# Design review: a minibinder against a Spirochaetia cyclic nucleotide-binding protein

The target is a cyclic nucleotide-binding domain-containing protein from Spirochaetia, and the sequence used here may represent just one domain of it.

Target sequence: MNINNHDYDLIKLGFEGEQAITADLFFKYGRTFQARQIILREGDKGNEVYLIIAGKVVVTERVNQGKYRVLNSLGPGEIFGEMAMLENAPRSATLIAASPTKLLSLTQENFEKIFQSHPRWAFKILVALGRRIQSAFRQVEGYYRGSANQ

Starting minibinder, 69 residues: MEEPKQRLIDESDKKFERINKIPNKAVRLEHLKKALSIVRDLRIVVGMPPEIADAREDAIRERIREAEQ

Predicted complex (target, then binder):
Amino acid sequence: MNINNHDYDLIKLGFEGEQAITADLFFKYGRTFQARQIILREGDKGNEVYLIIAGKVVVTERVNQGKYRVLNSLGPGEIFGEMAMLENAPRSATLIAASPTKLLSLTQENFEKIFQSHPRWAFKILVALGRRIQSAFRQVEGYYRGSANQ
Amino acid sequence: MEEPKQRLIDESDKKFERINKIPNKAVRLEHLKKALSIVRDLRIVVGMPPEIADAREDAIRERIREAEQ
Repeated sequence: MNINNHDYDLIKLGFEGEQAITADLFFKYGRTFQARQIILREGDKGNEVYLIIAGKVVVTERVNQGKYRVLNSLGPGEIFGEMAMLENAPRSATLIAASPTKLLSLTQENFEKIFQSHPRWAFKILVALGRRIQSAFRQVEGYYRGSANQ
Repeated sequence: MEEPKQRLIDESDKKFERINKIPNKAVRLEHLKKALSIVRDLRIVVGMPPEIADAREDAIRERIREAEQ
């Protein structure tokens, strides 16, 4: 079974074919947020990576007058952590639930347990996070190559 | 099942090395902060021993301090 191509798409589509496992994990490690609740504040140093099960998360930046500007949004199947706060902003951002939102909270401890009991599910998380990391670093390649040609 | 984890670590280390070669200080600082956040997310899913994860984070923090001067 080739898990590389299809498994990447399944994370963006809410883990199609893995709903029973995801529901069981949400029972154990899930967190819920109401609309307008802050999930991660700028400056927070979290020990968690989140999978969005349902709802919508917005990446926001504080602007003058105490207001927030929406920079990006994340939906079901997407994974985020500290790097999401910096991905699209020159400064740290705040992540806010835009609607009632269900997240699966992944810590080092519980992810190791998940990896032992549901290794295919855990692989999907690793691969999806790797794709996000590679995407975040592509901008670095452009800066480096330009500099090396000096 | 360890190969995907090692690949993530290797990619992160490669990118950190390249970031350190960016001559523009403000751009380098921006990407160093991204690299630190990524390593912190990685320690969650990779499960590195604390001393190894701490060493990587500390190396990045040192470069951040240098770029802020």

The site is largely helical. A nonpolar stretch of the target runs from Phe111 and Phe115, past Leu126, Leu129 and Ile133, to Phe137, Val140 and Tyr143. Beside it lie more polar loops carrying Asn47, Glu48 and Glu82. The binder meets this surface with two helices, the second of which also reaches the loops.

All structures and binding effects here are model predictions and may differ from what experiments would show. Each mutant is compared with the parent sequence, meaning the best design up to that point.

## Val45→Ser

For binding to the target, Val45→Ser is predicted to be detrimental. Val45, on the binder's second helix, rests against target Phe111 and Leu129, whereas the serine mutant cannot be placed reliably on the target. A small hydroxyl side chain is probably a poor partner for these nonpolar residues, and valine stays.

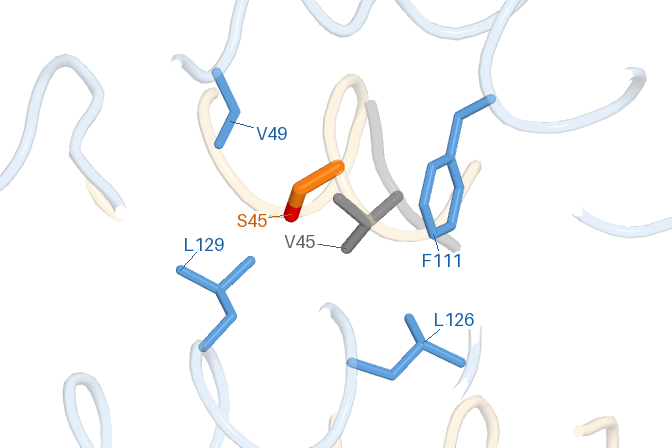
Val45→Ser laid onto the parent's pose, with the old side chain gray, the new one orange, and target Val49, Phe111, Leu126 and Leu129 blue. Here and below, any dashes link polar atoms that lie close in one sampled model; a bond that most other predictions lack is treated as absent in the text.

## Ile44→Met

Ile44→Met has essentially no effect on predicted binding. From the second helix, binder Ile44 touches target Asn47, Glu48, Val49 and Thr107. Methionine keeps only Asn47 of these, while its backbone forms a hydrogen bond with that of target Gln108. The losses and the gain may offset each other, and the parent sequence is unchanged.

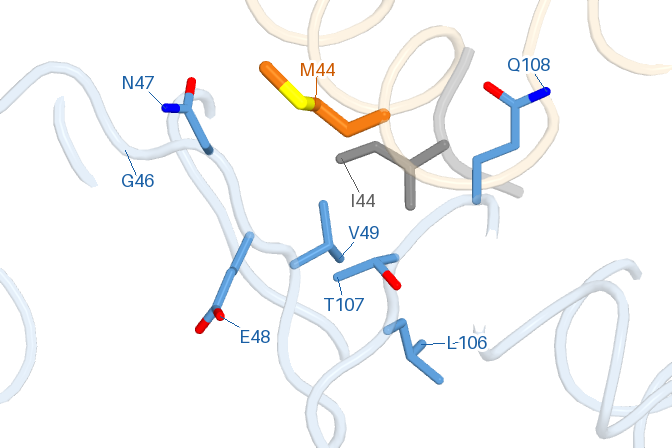
Ile44→Met beside target Asn47, Glu48, Val49, Thr107 and Gln108.

## Asp41→Tyr

Relative to the parent sequence, Asp41→Tyr weakens the modelled association with the target. Binder Asp41, in the second helix, lies against target Val49 and hydrogen-bonds to the backbone of Glu82 and Met83. With tyrosine, the binding geometry is uncertain. A compact carboxylate is well suited to accepting backbone hydrogen bonds, a role that a bulky phenol probably cannot fill here.

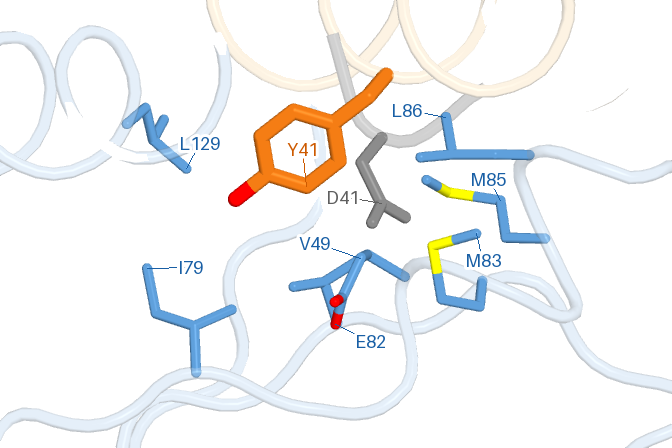
Asp41→Tyr among target Val49, Glu82, Met83, Leu86 and Leu129.

## Met1→Leu

With Met1→Leu, the complex is predicted to form about as readily. Met1, in the binder's N-terminal loop, leans on target Phe115, which leucine only grazes. Close packing from the end of the chain seems to matter little, and the mutation is not carried forward.

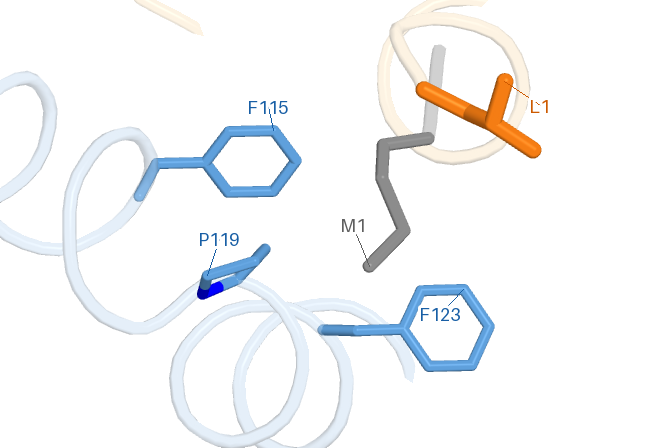
Met1→Leu near target Phe115, Pro119 and Phe123.

## Leu42→Phe

For computed binding, Leu42→Phe is roughly neutral. Leu42, on the binder's second helix, contacts target Ile133. Phenylalanine instead makes a glancing contact with target Leu129, and binder Lys33 picks up target Leu86. The larger ring apparently adds little useful packing, so the parent sequence stands.

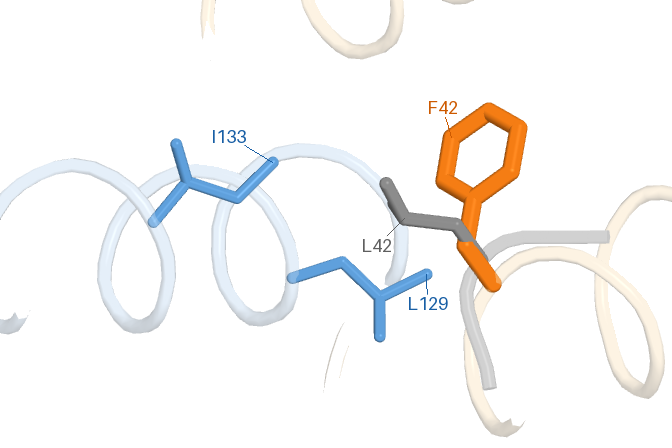
Leu42→Phe with target Leu129 and Ile133.

## Leu8→Val

Leu8→Val weakens predicted binding. Leu8 extends from the binder's first helix to target Leu126, and the valine mutant has no well-defined position on the target. Valine is still nonpolar, but it is shorter and less favorable in a helix, and either property could account for the loss.

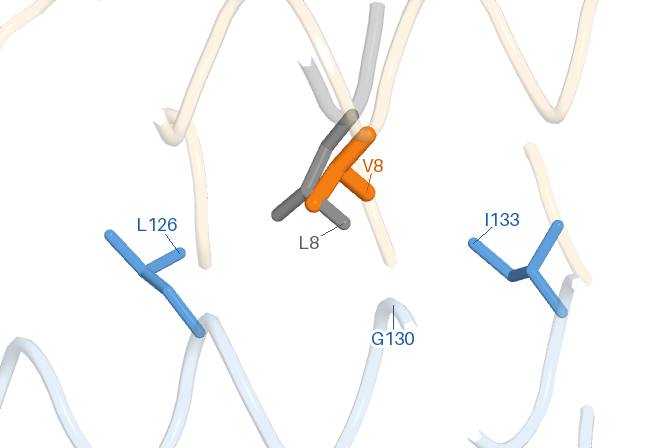
Leu8→Val facing target Leu126, Gly130 and Ile133.

## Ile19→Met

Compared with the parent sequence, Ile19→Met is expected to loosen the association. Binder Ile19, in the first helix, sits against target Phe137 and Val140, but methionine yields no dependable model of the complex. Both side chains are hydrophobic, which suggests that the compact, branched shape of isoleucine matters.

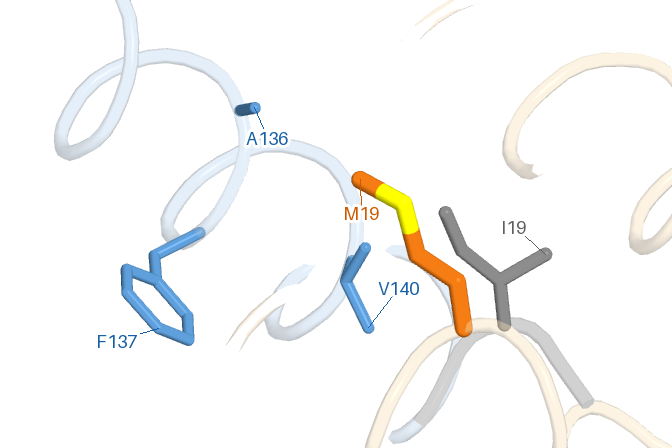
Ile19→Met next to target Ala136, Phe137 and Val140.

## Ile44→Val

After Ile44→Val, the modelled complex forms about as readily as before. Valine retains the contacts of isoleucine with target Asn47, Glu48, Val49 and Thr107 and adds a backbone-to-backbone hydrogen bond with Gln108. Binder Asp41 also gains packing against target Met83. The extra carbon of isoleucine appears dispensable, but the new contacts bring no clear advantage and the mutation is not adopted.

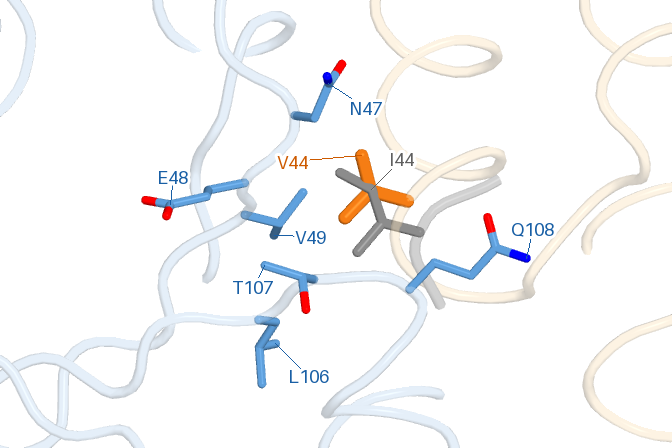
Ile44→Val beside target Asn47, Glu48, Val49, Thr107 and Gln108.

## Leu8→Asp

Leu8→Asp is detrimental to predicted binding. It puts a short, charged side chain where the binder's first helix meets target Leu126, and no trustworthy pose results. Burying a carboxylate there is likely to be costly. Taken with the valine mutant, this suggests that the position needs both reach and nonpolar character.

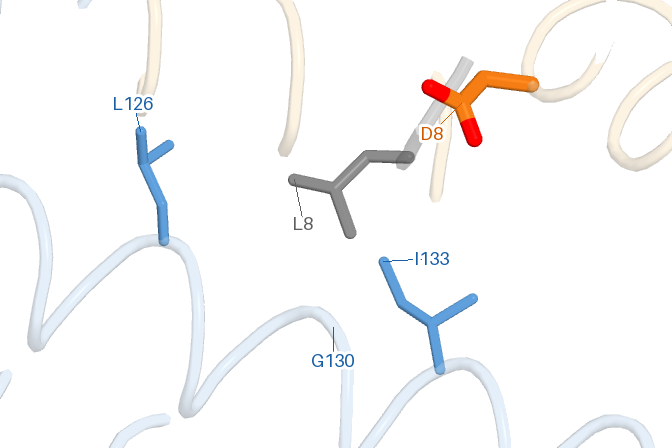
Leu8→Asp overlaid on the parent's pose, with target Leu126, Gly130 and Ile133.

## Asp41→Ser

Asp41→Ser weakens binding in the model. The mutant's placement is too uncertain to tell whether the hydrogen bonds to the backbone of target Glu82 and Met83 survive. Since small serine and large tyrosine both do worse, bulk alone is an unlikely explanation, and the carboxylate itself probably matters.

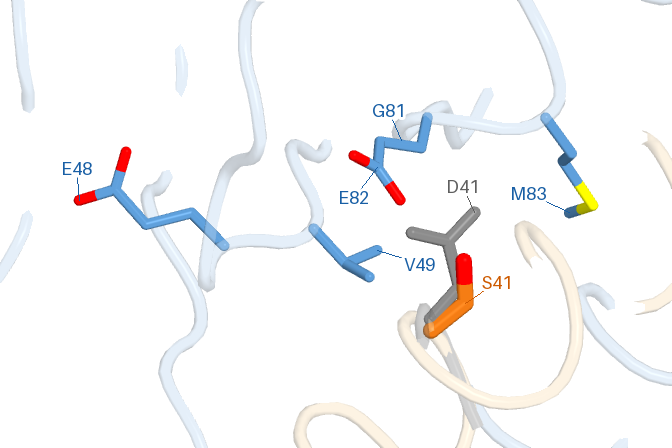
Asp41→Ser superimposed on the parent's pose, near target Val49, Gly81, Glu82 and Met83.

## Ile38→Ser

Relative to the parent sequence, Ile38→Ser weakens the predicted association. Ile38, on the binder's second helix, touches both target Met83 and Ile133, linking the loop side of the site to the helical side. The serine mutant settles into no clear binding mode, plausibly because that hydrophobic link is gone.

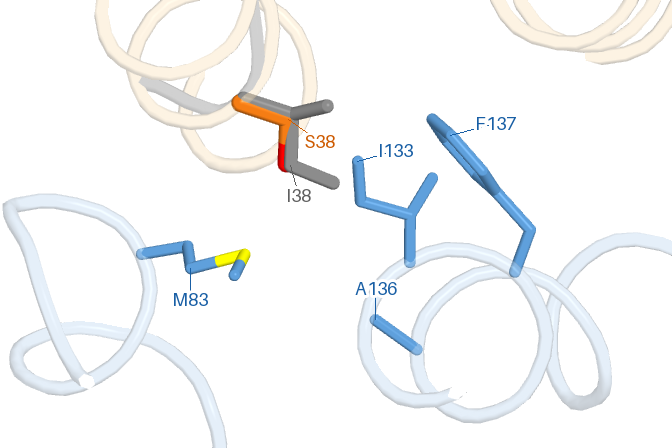
Ile38→Ser laid onto the parent's pose, with target Met83, Ile133, Ala136 and Phe137.

## Lys21→Arg

With Lys21→Arg, the complex is expected to form about as readily. At this position in the binder's first helix, lysine and arginine both just brush target Tyr144. The mutation preserves the charge at a peripheral spot, which may be why so little changes. Lysine stays.

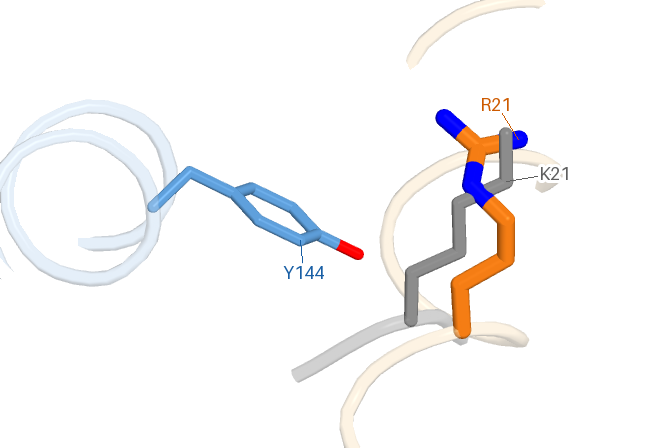
Lys21→Arg near target Tyr144.

## Ile19→Leu

For binding to the target, Ile19→Leu is computed to be detrimental. The parent's packing against target Phe137 and Val140 gives way to an unreliable pose. Leucine matches isoleucine in size but branches one carbon farther from the backbone. Together with the methionine result, this points to a need for isoleucine's particular shape.

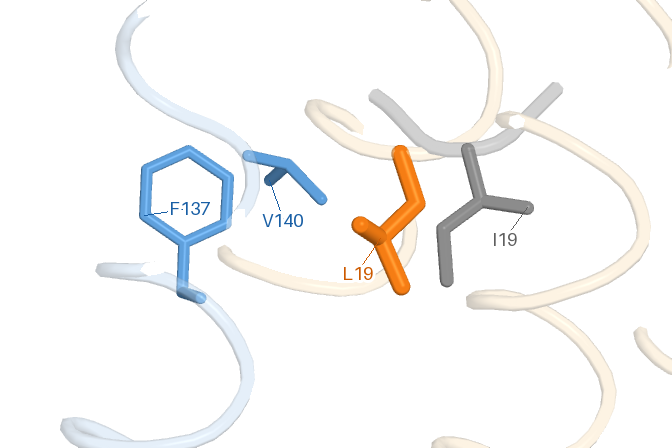
Ile19→Leu with target Phe137 and Val140.

## Arg18→Lys

Arg18→Lys leaves predicted binding about the same. Either residue forms a salt bridge from the binder's first helix to target Glu141, so the shared positive charge seems sufficient in this setting. The parent sequence keeps arginine.

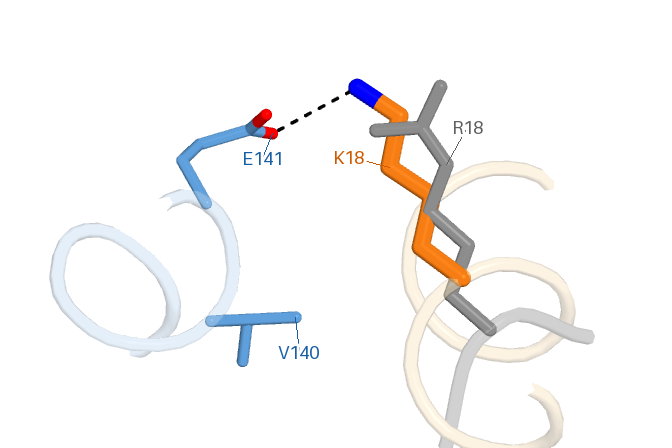
Arg18→Lys beside target Val140 and Glu141.

## Lys15→Tyr

Relative to the parent sequence, Lys15→Tyr greatly strengthens the predicted association. Lys15, on the binder's first helix, touches only target Phe137, while tyrosine spreads across Ala136, Phe137 and Val140. Binder Arg18 also comes to rest on target Val140. A broad aromatic ring probably covers this nonpolar patch better than a flexible, charged chain does. This mutant becomes the parent sequence.

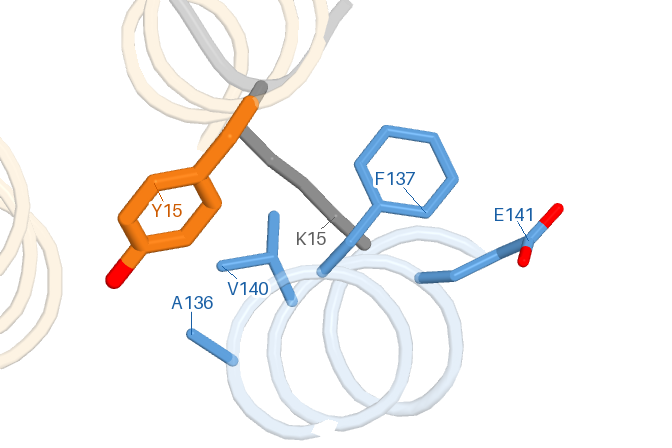
Lys15→Tyr facing target Ala136, Phe137, Val140 and Glu141.

## Val27→Phe

With Val27→Phe, the complex is predicted to form more readily. Val27, early in the binder's second helix, contacts target Tyr143, and phenylalanine keeps that contact while also reaching Val140. Farther away, binder Glu11 gains a hydrogen bond to target Gln134. Wider nonpolar coverage is a plausible cause, though the distant bond may contribute. The mutation joins Tyr15 in the parent sequence.

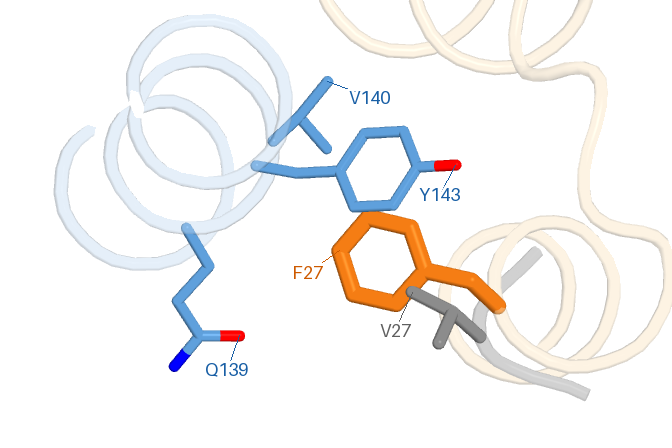
Val27→Phe next to target Gln139, Val140 and Tyr143.

## Leu42→Val

For predicted binding, Leu42→Val is beneficial. In the current parent sequence, binder Leu42 lies against target Leu129, and valine does the same. Elsewhere, binder Leu8 gains target Ile133, while binder Val45 loses target Ile125 and Leu129. The smaller side chain may let the helices settle differently, but these mixed changes do not clearly explain the gain. The mutation is kept.

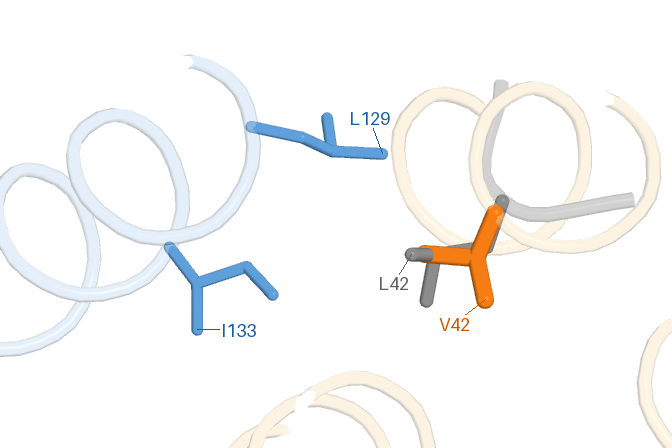
Leu42→Val with target Leu129 and Ile133.

## Lys15→Tyr, Val27→Phe and Leu42→Val together

The highest-ranked variant in the series combines these three mutations. Its predicted binding is far better than that of the starting design, and its interface is modelled with confidence.

Final sequence: MEEPKQRLIDESDKYFERINKIPNKAFRLEHLKKALSIVRDVRIVVGMPPEIADAREDAIRERIREAEQ

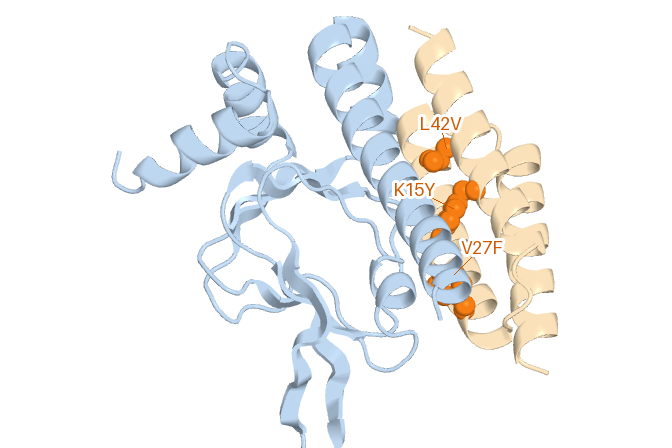
The whole final complex, with the target pale blue, the binder pale orange, and the changed side chains Tyr15, Phe27 and Val42 as orange spheres.

## What the target wants from a binder

The predictions favor aromatic side chains over the target surface from Ala136 to Tyr143. Binder Tyr15 brings the largest gain and, in the final complex, lies on target Ala136 and Phe137, while binder Phe27 covers target Val140 and Tyr143.

They also favor keeping the binder's Leu8, Ile38 and Val45 against the nonpolar stretch formed by target Phe111, Leu126, Leu129 and Ile133. Isoleucine is preferred at binder position 19, although it is not among the final contacts and its role may be partly structural. At binder position 42, valine outperforms leucine, a comparison made only with Tyr15 and Phe27 present.

Among polar residues, the clearest preference is for binder Asp41, which in the final model hydrogen-bonds to the backbone of target Gly81 and forms a salt bridge with Arg132. Arginine or lysine at binder position 18 can pair with target Glu141, and binder positions 1, 21 and 44 tolerate the conservative mutations tried.

The predictions argue against small polar or charged replacements for binder Leu8, Ile38 and Val45, and against giving up the carboxylate of Asp41. Hydrophobicity alone is not enough, either: valine at position 8 and leucine or methionine at position 19 all weaken modelled binding.